A tryptophan, with a proline, a phenylalanine and a histidine nearby, marks one part of the binding site on a GST N-terminal domain-containing protein from Rhodospirillales. A helical minibinder of 93 residues lies against this site. All structures and effects on binding here are computed, not measured, and may be mistaken.

Target: MTVKLYDLCGKNDIRFSPFCWRIRMALLHKGIMFETVPVRFTEKHKLEFSGQYLMPVIDSDGTVVSDSWAIAEYLDDTFEPPTLFPTGREQARAQQKWLNTLHPLIAKSIIMDIHNVLSVEDQTYFRAKREAMFGVRLEEVQAGRETTREQFRIGIEPLRKQIANQPFASGNAPAYMDYIVFSALKWASQVSDFQMLAENDPVALWFDRVATELGVN

Starting binder: MEEIKKESDPILEQARKEFEKIVEEPDSVKKAEEIIERLLKDIKDPEFKEYIADGAQFRFMILSIESAKRLGKEPFSEEEDKFIDKALKIFFN

Predicted starting complex, target first:
Amino acid sequence: MTVKLYDLCGKNDIRFSPFCWRIRMALLHKGIMFETVPVRFTEKHKLEFSGQYLMPVIDSDGTVVSDSWAIAEYLDDTFEPPTLFPTGREQARAQQKWLNTLHPLIAKSIIMDIHNVLSVEDQTYFRAKREAMFGVRLEEVQAGRETTREQFRIGIEPLRKQIANQPFASGNAPAYMDYIVFSALKWASQVSDFQMLAENDPVALWFDRVATELGVN
Amino acid sequence: MEEIKKESDPILEQARKEFEKIVEEPDSVKKAEEIIERLLKDIKDPEFKEYIADGAQFRFMILSIESAKRLGKEPFSEEEDKFIDKALKIFFN
């Protein structure tokens, strides 16, 4: 049984969407055979079968599920162990709510780097929509990234506490609570050379541990 | 696209100023949604309406998160979390 993951892509098939990465990590965690279907920003018609246009979407042998949280629950309900939620779904949901408040800090730090990994048509779409959202030019959004990064480094402290006495947020092995945060950092590392984490930050070591455990170096 | 941007910028800037007045209030999400509804009321073009809606929602989300951090506020309410979640999903697509 092969799951199809509809996965946002840029030029040269770069995969960077943090919500899509959450599901890639979930599929790897459960050992589920999958293939990805790349979808660019301007190729939303490829998602018509799902009845909506937001990614990620999976097609699991004719069962279509959208929304990353709903997909994670579906995978754990439908497929064999190991569970994505060894500490419970409530705790993982709280992790997601917290991490979502940090996404704007990452976005503002790398918004032009994201733009620059897209095809020309997608660049036009991306700039128009995101400049409306930010209210300024993307170059200006990113120009303050040194300050924005310092806010991010302070804001990620809850993860440092979670890993102070254990190797992963989920305990002795990584699980969905880790993948929520990992995917945000993977997003940044895929599109930008700008270092969101300080060199000696325990989170940087944790990131490498998760990547090694799931084979996504 | 340039024409839509020129027409939308003053609308979204006015929305941001209104959001700043209410973002610290307990029912700020409801008030933000009322402001957005008012902005959209007279817009006939569906594409322009979506452009304004998405921009306004994202801008309120940013103000809400920044205000909460500045004030050292507790975790967000369920209404705030739902608003943030929706605005981020739209942003990433």

Substitutions are always in the binder. Each mutant is made from the best design so far, the incumbent, and replaces it only by outperforming it.

What does E78M do to binder Glu78, which forms a salt bridge with target Lys97 from helix 4? Predicted affinity stays about level, so the starting design remains the incumbent. Methionine finds no lasting partner. The bridge seems dispensable, perhaps because binder Asp81 also pairs with Lys97.

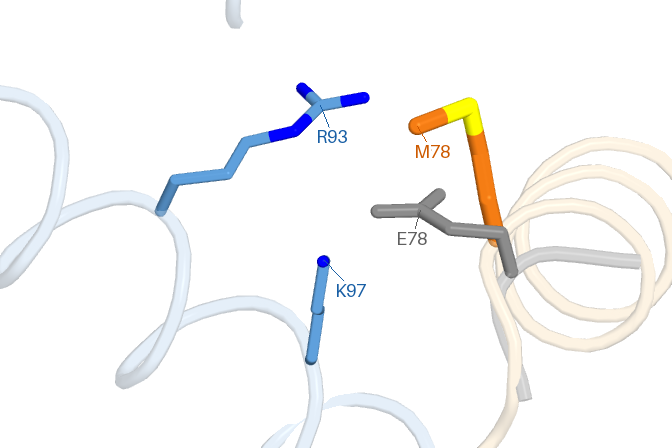
E78M beside target Arg93 and Lys97, with the old side chain gray, the new one orange and target residues blue. Dashes in these pictures mark polar contacts in a single prediction; a bond that most other predictions lack is treated as absent in the text.

How does F92Q fare, given that Phe92 in helix 4 rests against target Pro18, Phe19, His103 and Trp187? Predicted affinity falls sharply, and the mutant cannot be placed reliably on the target. A polar amide is probably a poor substitute for a broad ring in this largely nonpolar cluster.

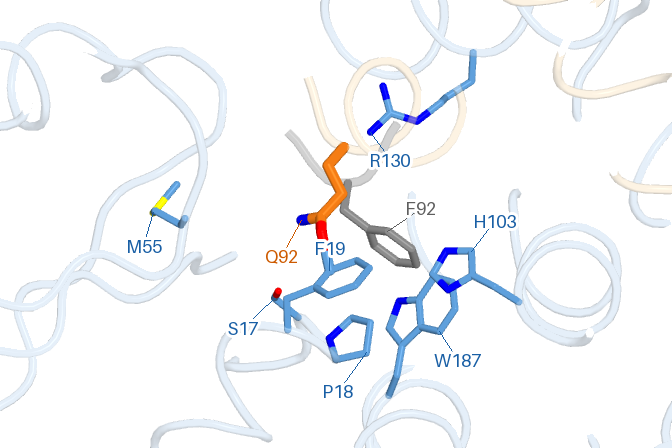
F92Q with target Pro18, Phe19, His103 and Trp187.

What follows from K5L+K69V? Lys5 in helix 1 pairs with target Glu131, while Lys69 in helix 3 only grazes target Thr101, Leu102 and Leu105. There is little change in predicted affinity. Leu5 settles against target Gly135 and Val136, Val69 has no regular partner, and binder Leu12 and Tyr51 leave target Ala132. Gains and losses may cancel.

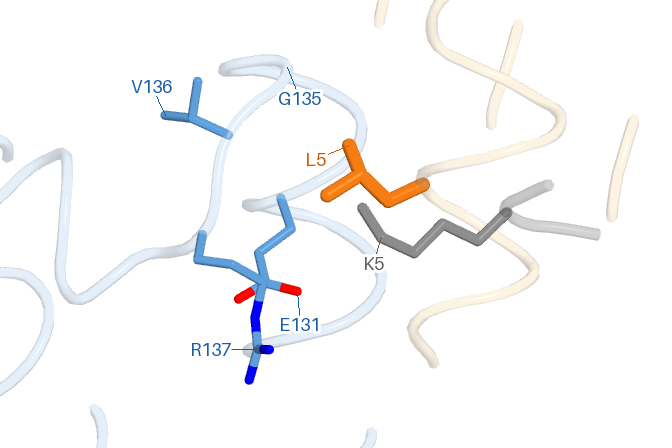
K5L with target Glu131, Gly135, Val136 and Arg137.

What about R59L+I90E? Arg59 in helix 3 hydrogen-bonds to the backbone of target Ala132 and Met133, and Ile90 in helix 4 brushes target Arg130 and Met133. Predicted affinity falls. Leu59 no longer engages the target, and Glu90 stays marginal. The missing hydrogen bonds are a plausible cause, though either substitution could contribute.

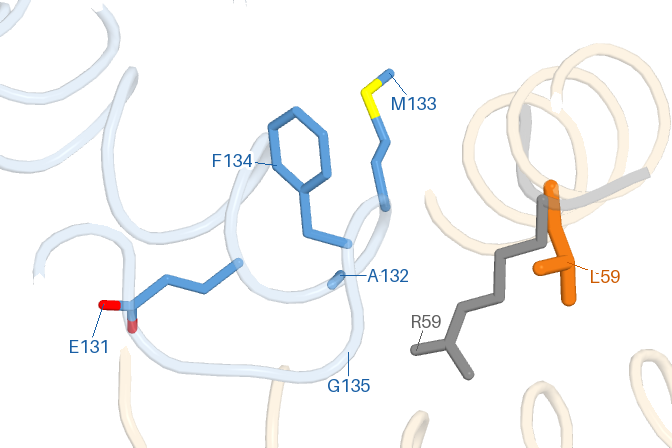
R59L with target Ala132, Met133 and their neighbours.

How does D54N affect the salt bridge between Asp54, in helix 3, and target Lys129? The mutant's predicted affinity falls. Asn54 leaves the lysine and only skims target Met133. Since asparagine is nearly the same size as aspartate, the negative charge is probably what matters.

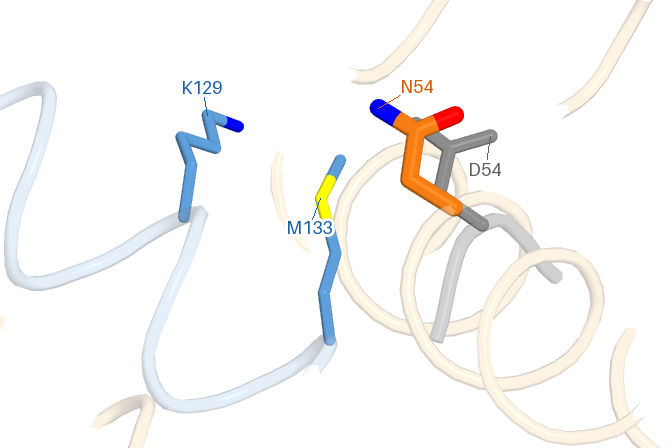
D54N with target Lys129 and Met133.

What happens with L88R, where Leu88 in helix 4 lies against target Asn100, His103 and Pro104? Predicted affinity falls steeply, and no dependable bound arrangement emerges. A long, charged side chain is likely hard to accommodate where a compact nonpolar one fitted.

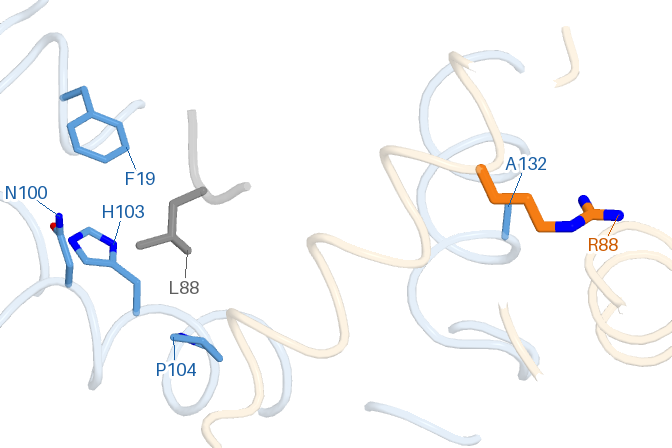
L88R overlaid on the incumbent's pose, with target Asn100, His103 and Pro104.

Where does D85Q lead, when Asp85 in helix 4 sits close to another negative charge, target Asp67? It leads to a fall in predicted affinity. Gln85 removes the like-charge pairing and hydrogen-bonds to target Asn100, which both look helpful, so the contacts do not explain the result. Apparent repulsion is not always worth removing.

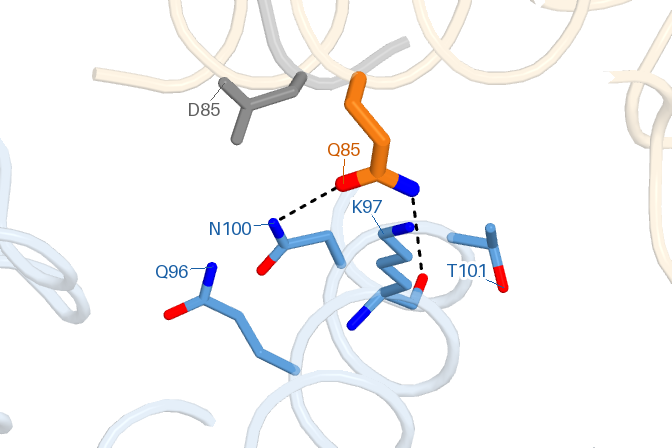
D85Q with target Gln96, Lys97, Asn100 and Thr101.

What is the effect of E50L, at a helix 3 glutamate with no persistent target contact? Predicted affinity falls. Leu50 has no partner either, and the binder's terminal Asn93 loses a hydrogen bond to the backbone of target Met55. The cause is unclear, although an exposed leucine or the loss of negative charge might act indirectly.

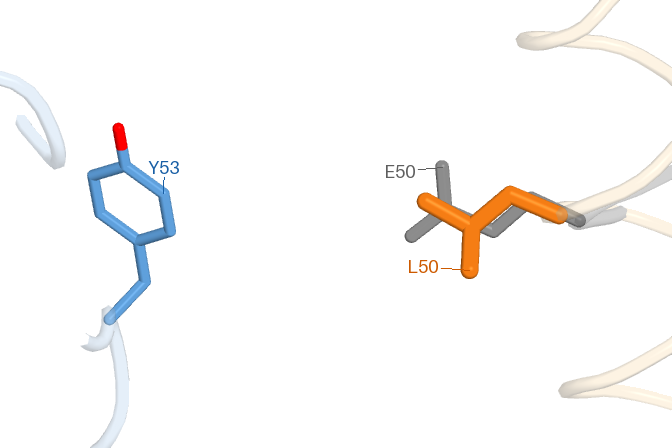
E50L with target Tyr53.

How does R59K compare, putting another positive residue where Arg59 bonds to the backbone of target Ala132 and Met133? The fall in predicted affinity is large. Lys59 hardly reaches Met133, and binder Leu12 and Glu78 lose their contacts too. Neither lysine nor leucine reproduces the bonds, which suggests a need for arginine's reach and branched set of hydrogen-bond donors. Why this mutant does worse than R59L+I90E is unexplained.

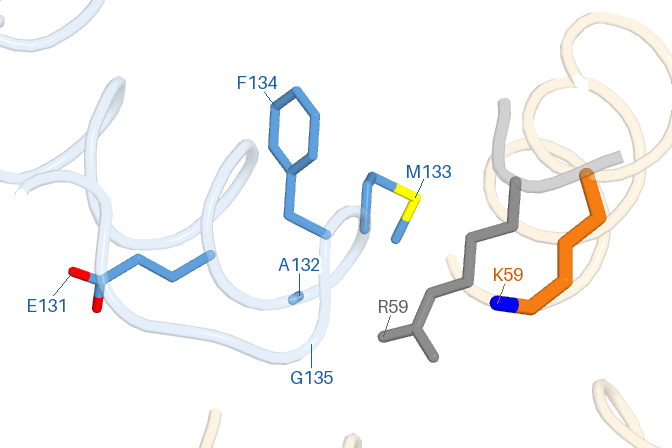
R59K with target Ala132, Met133 and their neighbours.

What comes of D54Y+F76Y? Asp54 pairs with target Lys129, and Phe76, in a binder loop, leans on target Thr101. Predicted affinity falls a long way. Tyr54 moves onto target Met133, Tyr76 adds contact with target Lys97, and binder Asp81 switches its salt bridge from Lys97 to target Arg93. Losing the Lys129 bridge probably hurts, as with D54N, but the share due to F76Y is unknown.

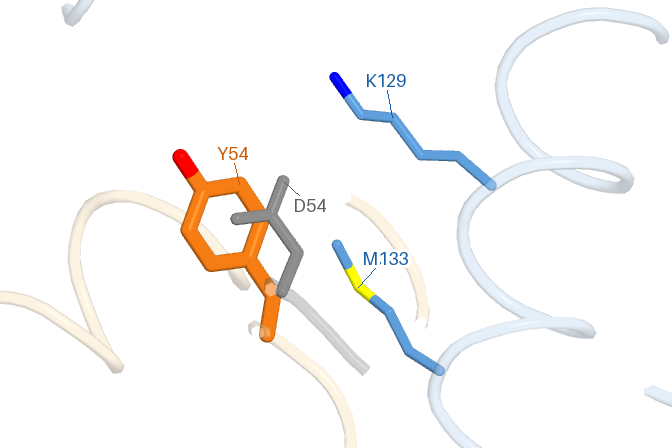
D54Y with target Lys129 and Met133.

How does the site receive L88F, an aromatic ring in place of the leucine touching target Asn100, His103 and Pro104? Predicted affinity falls. Phe88 reaches target Phe19 and Trp187 but leaves Asn100, while binder Phe92 loses touch with His103. The ring may crowd its neighbour. Together with L88R, this suggests that both size and nonpolar character matter here.

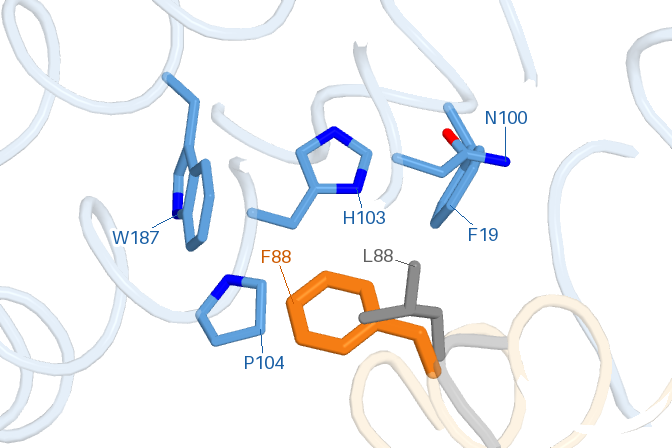
L88F with target Phe19, Asn100, His103, Pro104 and Trp187.

What does I65T+F92Y bring? Ile65 in helix 3 covers target Thr101, and Phe92 occupies the cluster around target Trp187. The pair brings a fall in predicted affinity. Tyr92 keeps the ring's contacts and adds a hydrogen bond to target His103, while Thr65 almost loses Thr101. Reduced packing or the cost of burying a hydroxyl could be responsible, and this mutant cannot separate them.

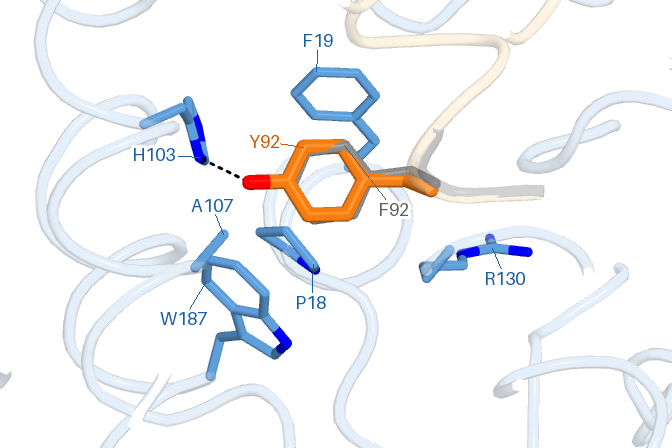
F92Y with target Pro18, Phe19, His103 and Trp187.

And Y51F+D85E? Tyr51 in helix 3 touches target Ala132 and hydrogen-bonds to the backbone of target Ala128, while Asp85 lies near target Asp67. Predicted affinity rises, and this mutant becomes the incumbent. Phe51 gives up the hydrogen bond but lies across Ala128, Lys129 and Ala132 of the target. Glu85 forms a salt bridge with target Arg93 and a hydrogen bond with target Gln96. Closer ring packing and a longer acid may both help, though neither is tested alone. The acid reading fits D85Q, which has the length without the charge.

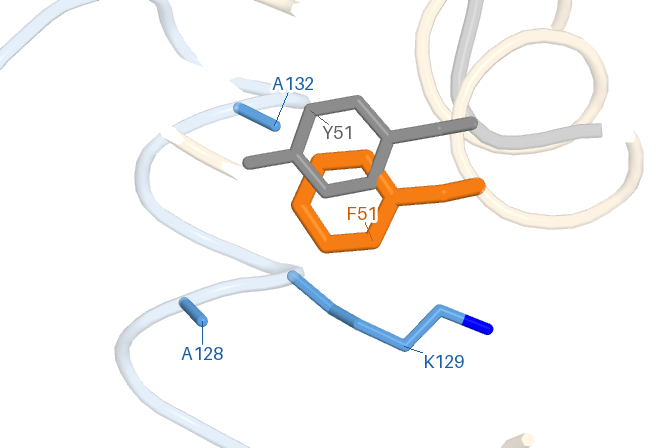
Y51F with target Ala128, Lys129 and Ala132.

What does I90N do on this background, where Ile90 makes only glancing contact with target Leu54, Arg130 and Met133? Again predicted affinity rises, giving a new incumbent that carries Y51F+D85E+I90N. Asn90 itself remains peripheral, but neighbouring binder Phe91 regains a contact with Met133 that the previous step had lost. The smaller residue may let the helix end settle better, though other contacts disappear and the explanation is tentative.

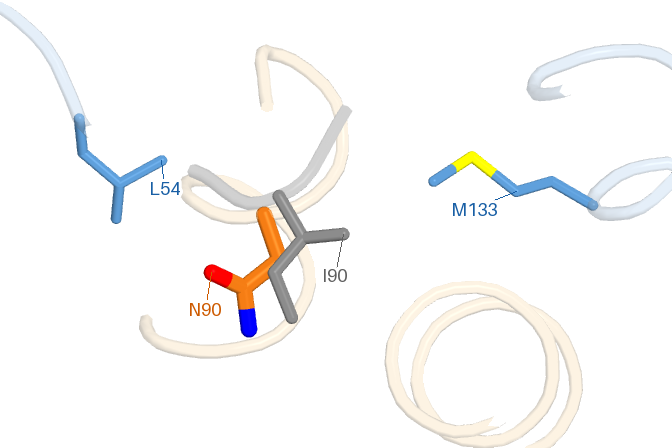
I90N with target Leu54 and Met133.

What changes with G55A, at a helix 3 glycine that just brushes target Met133? Predicted affinity hardly moves, and the incumbent stays. The added methyl meets target Ala132 and Met133, but binder Met1 and Lys5 lose some of their packing, possibly offsetting the gain.

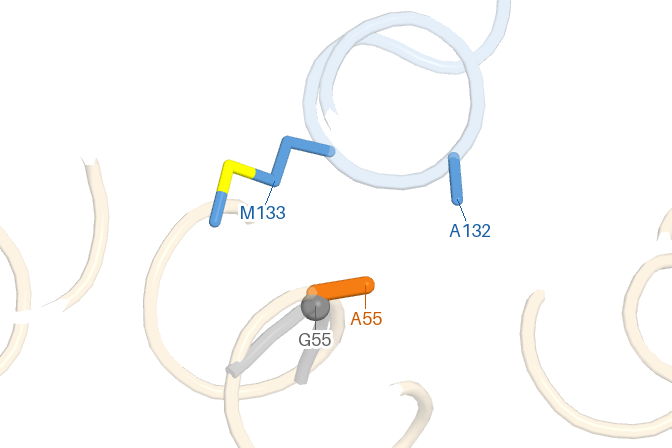
G55A with target Ala132 and Met133.

How does F58L turn out, given that Phe58 in helix 3 presses against target Met133 and Phe134? Predicted affinity falls heavily. Leu58 touches the same residues, but binder Ile62 loses target Pro104, and contacts from the binder's N-terminus weaken. The larger, flat ring probably fills this space and seats the helix in a way leucine cannot. Keeping the same partners does not guarantee the same fit.

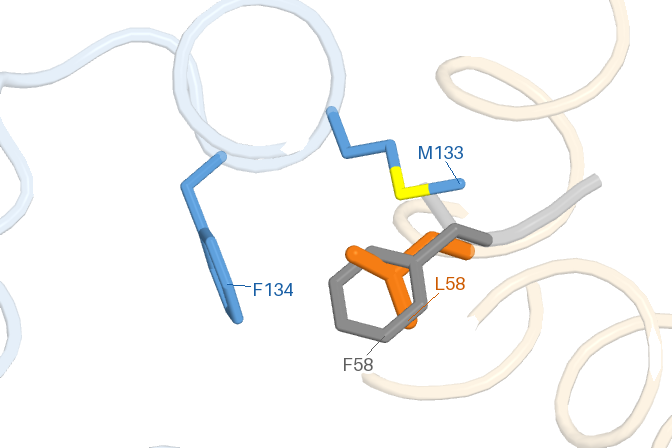
F58L with target Met133 and Phe134.

What results from I62L, which reshapes the helix 3 side chain resting on target Pro104? Predicted affinity holds steady. Leu62 keeps Pro104 and also reaches target Phe134, so either of these similarly sized nonpolar residues seems to serve.

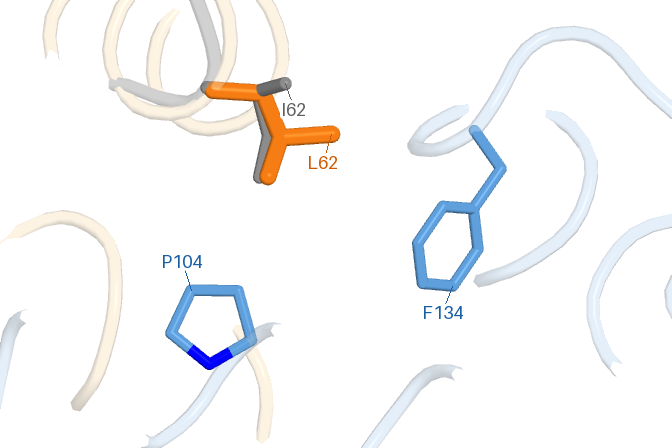
I62L with target Pro104 and Phe134.

How does I65F play out, placing a ring where Ile65 meets target Thr101? It leaves predicted affinity essentially unchanged. Phe65 extends to target Pro104, while binder Phe76 comes away from Thr101. One contact may simply be traded for another.

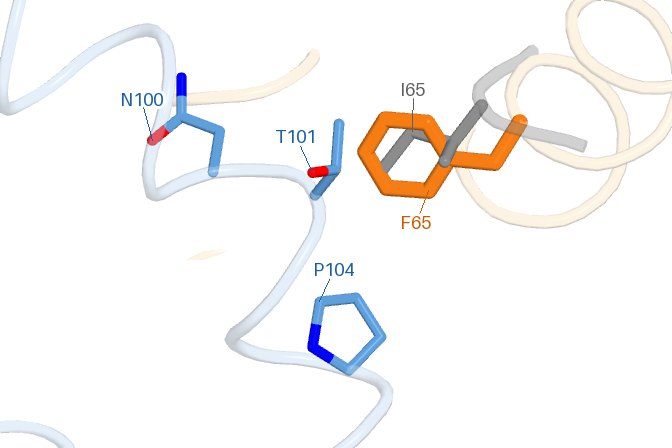
I65F with target Asn100, Thr101 and Pro104.

The best design overall is therefore Y51F+D85E+I90N, with a confidently modelled interface and a predicted affinity far above that of the start.

Final binder: MEEIKKESDPILEQARKEFEKIVEEPDSVKKAEEIIERLLKDIKDPEFKEFIADGAQFRFMILSIESAKRLGKEPFSEEEDKFIEKALKNFFN

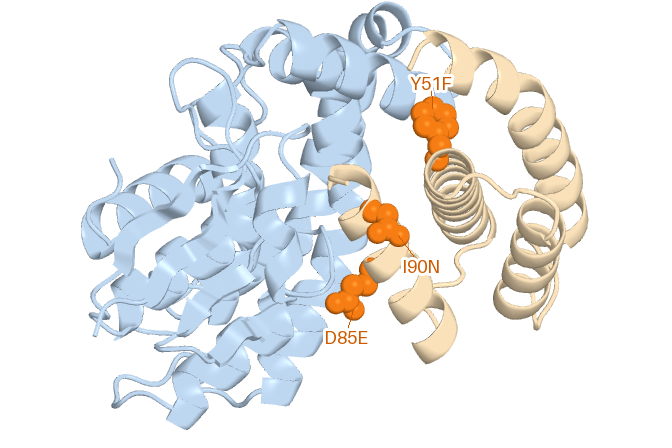
The final complex, with the target pale blue, the binder pale orange and the side chains that differ from the start as orange spheres.

For this target, the predictions favor a closely fitted nonpolar core carried by binder helices 3 and 4. It has phenylalanine at 92 against target Pro18, Phe19 and Trp187, leucine at 88 against target His103 and Pro104, and phenylalanine at 58 against target Met133 and Phe134. Binder Phe91 also packs broadly, from target Ala107 to Phe134, although no mutant tests it.

Around that core, they favor arginine at 59 to bond with the backbone of target Ala132 and Met133, and aspartate at 54 to pair with target Lys129. Phenylalanine at 51 and glutamate at 85 are favored as a pair, lying over target Ala128 to Ala132 and reaching target Arg93 respectively. Asparagine is preferred to isoleucine at 90. There is more freedom at 62 and 65, which accept other nonpolar residues, at 55, which accepts alanine, and at 78, whose salt bridge appears optional.

The changes to avoid, by these predictions, are glutamine at 92, charge or extra bulk at 88, a smaller side chain at 58, lysine at 59, and removing the acids at 50, 54 or 85. Extra contacts alone are a poor guide, since the computed gains and losses seem to depend on how each side chain fits with its neighbours.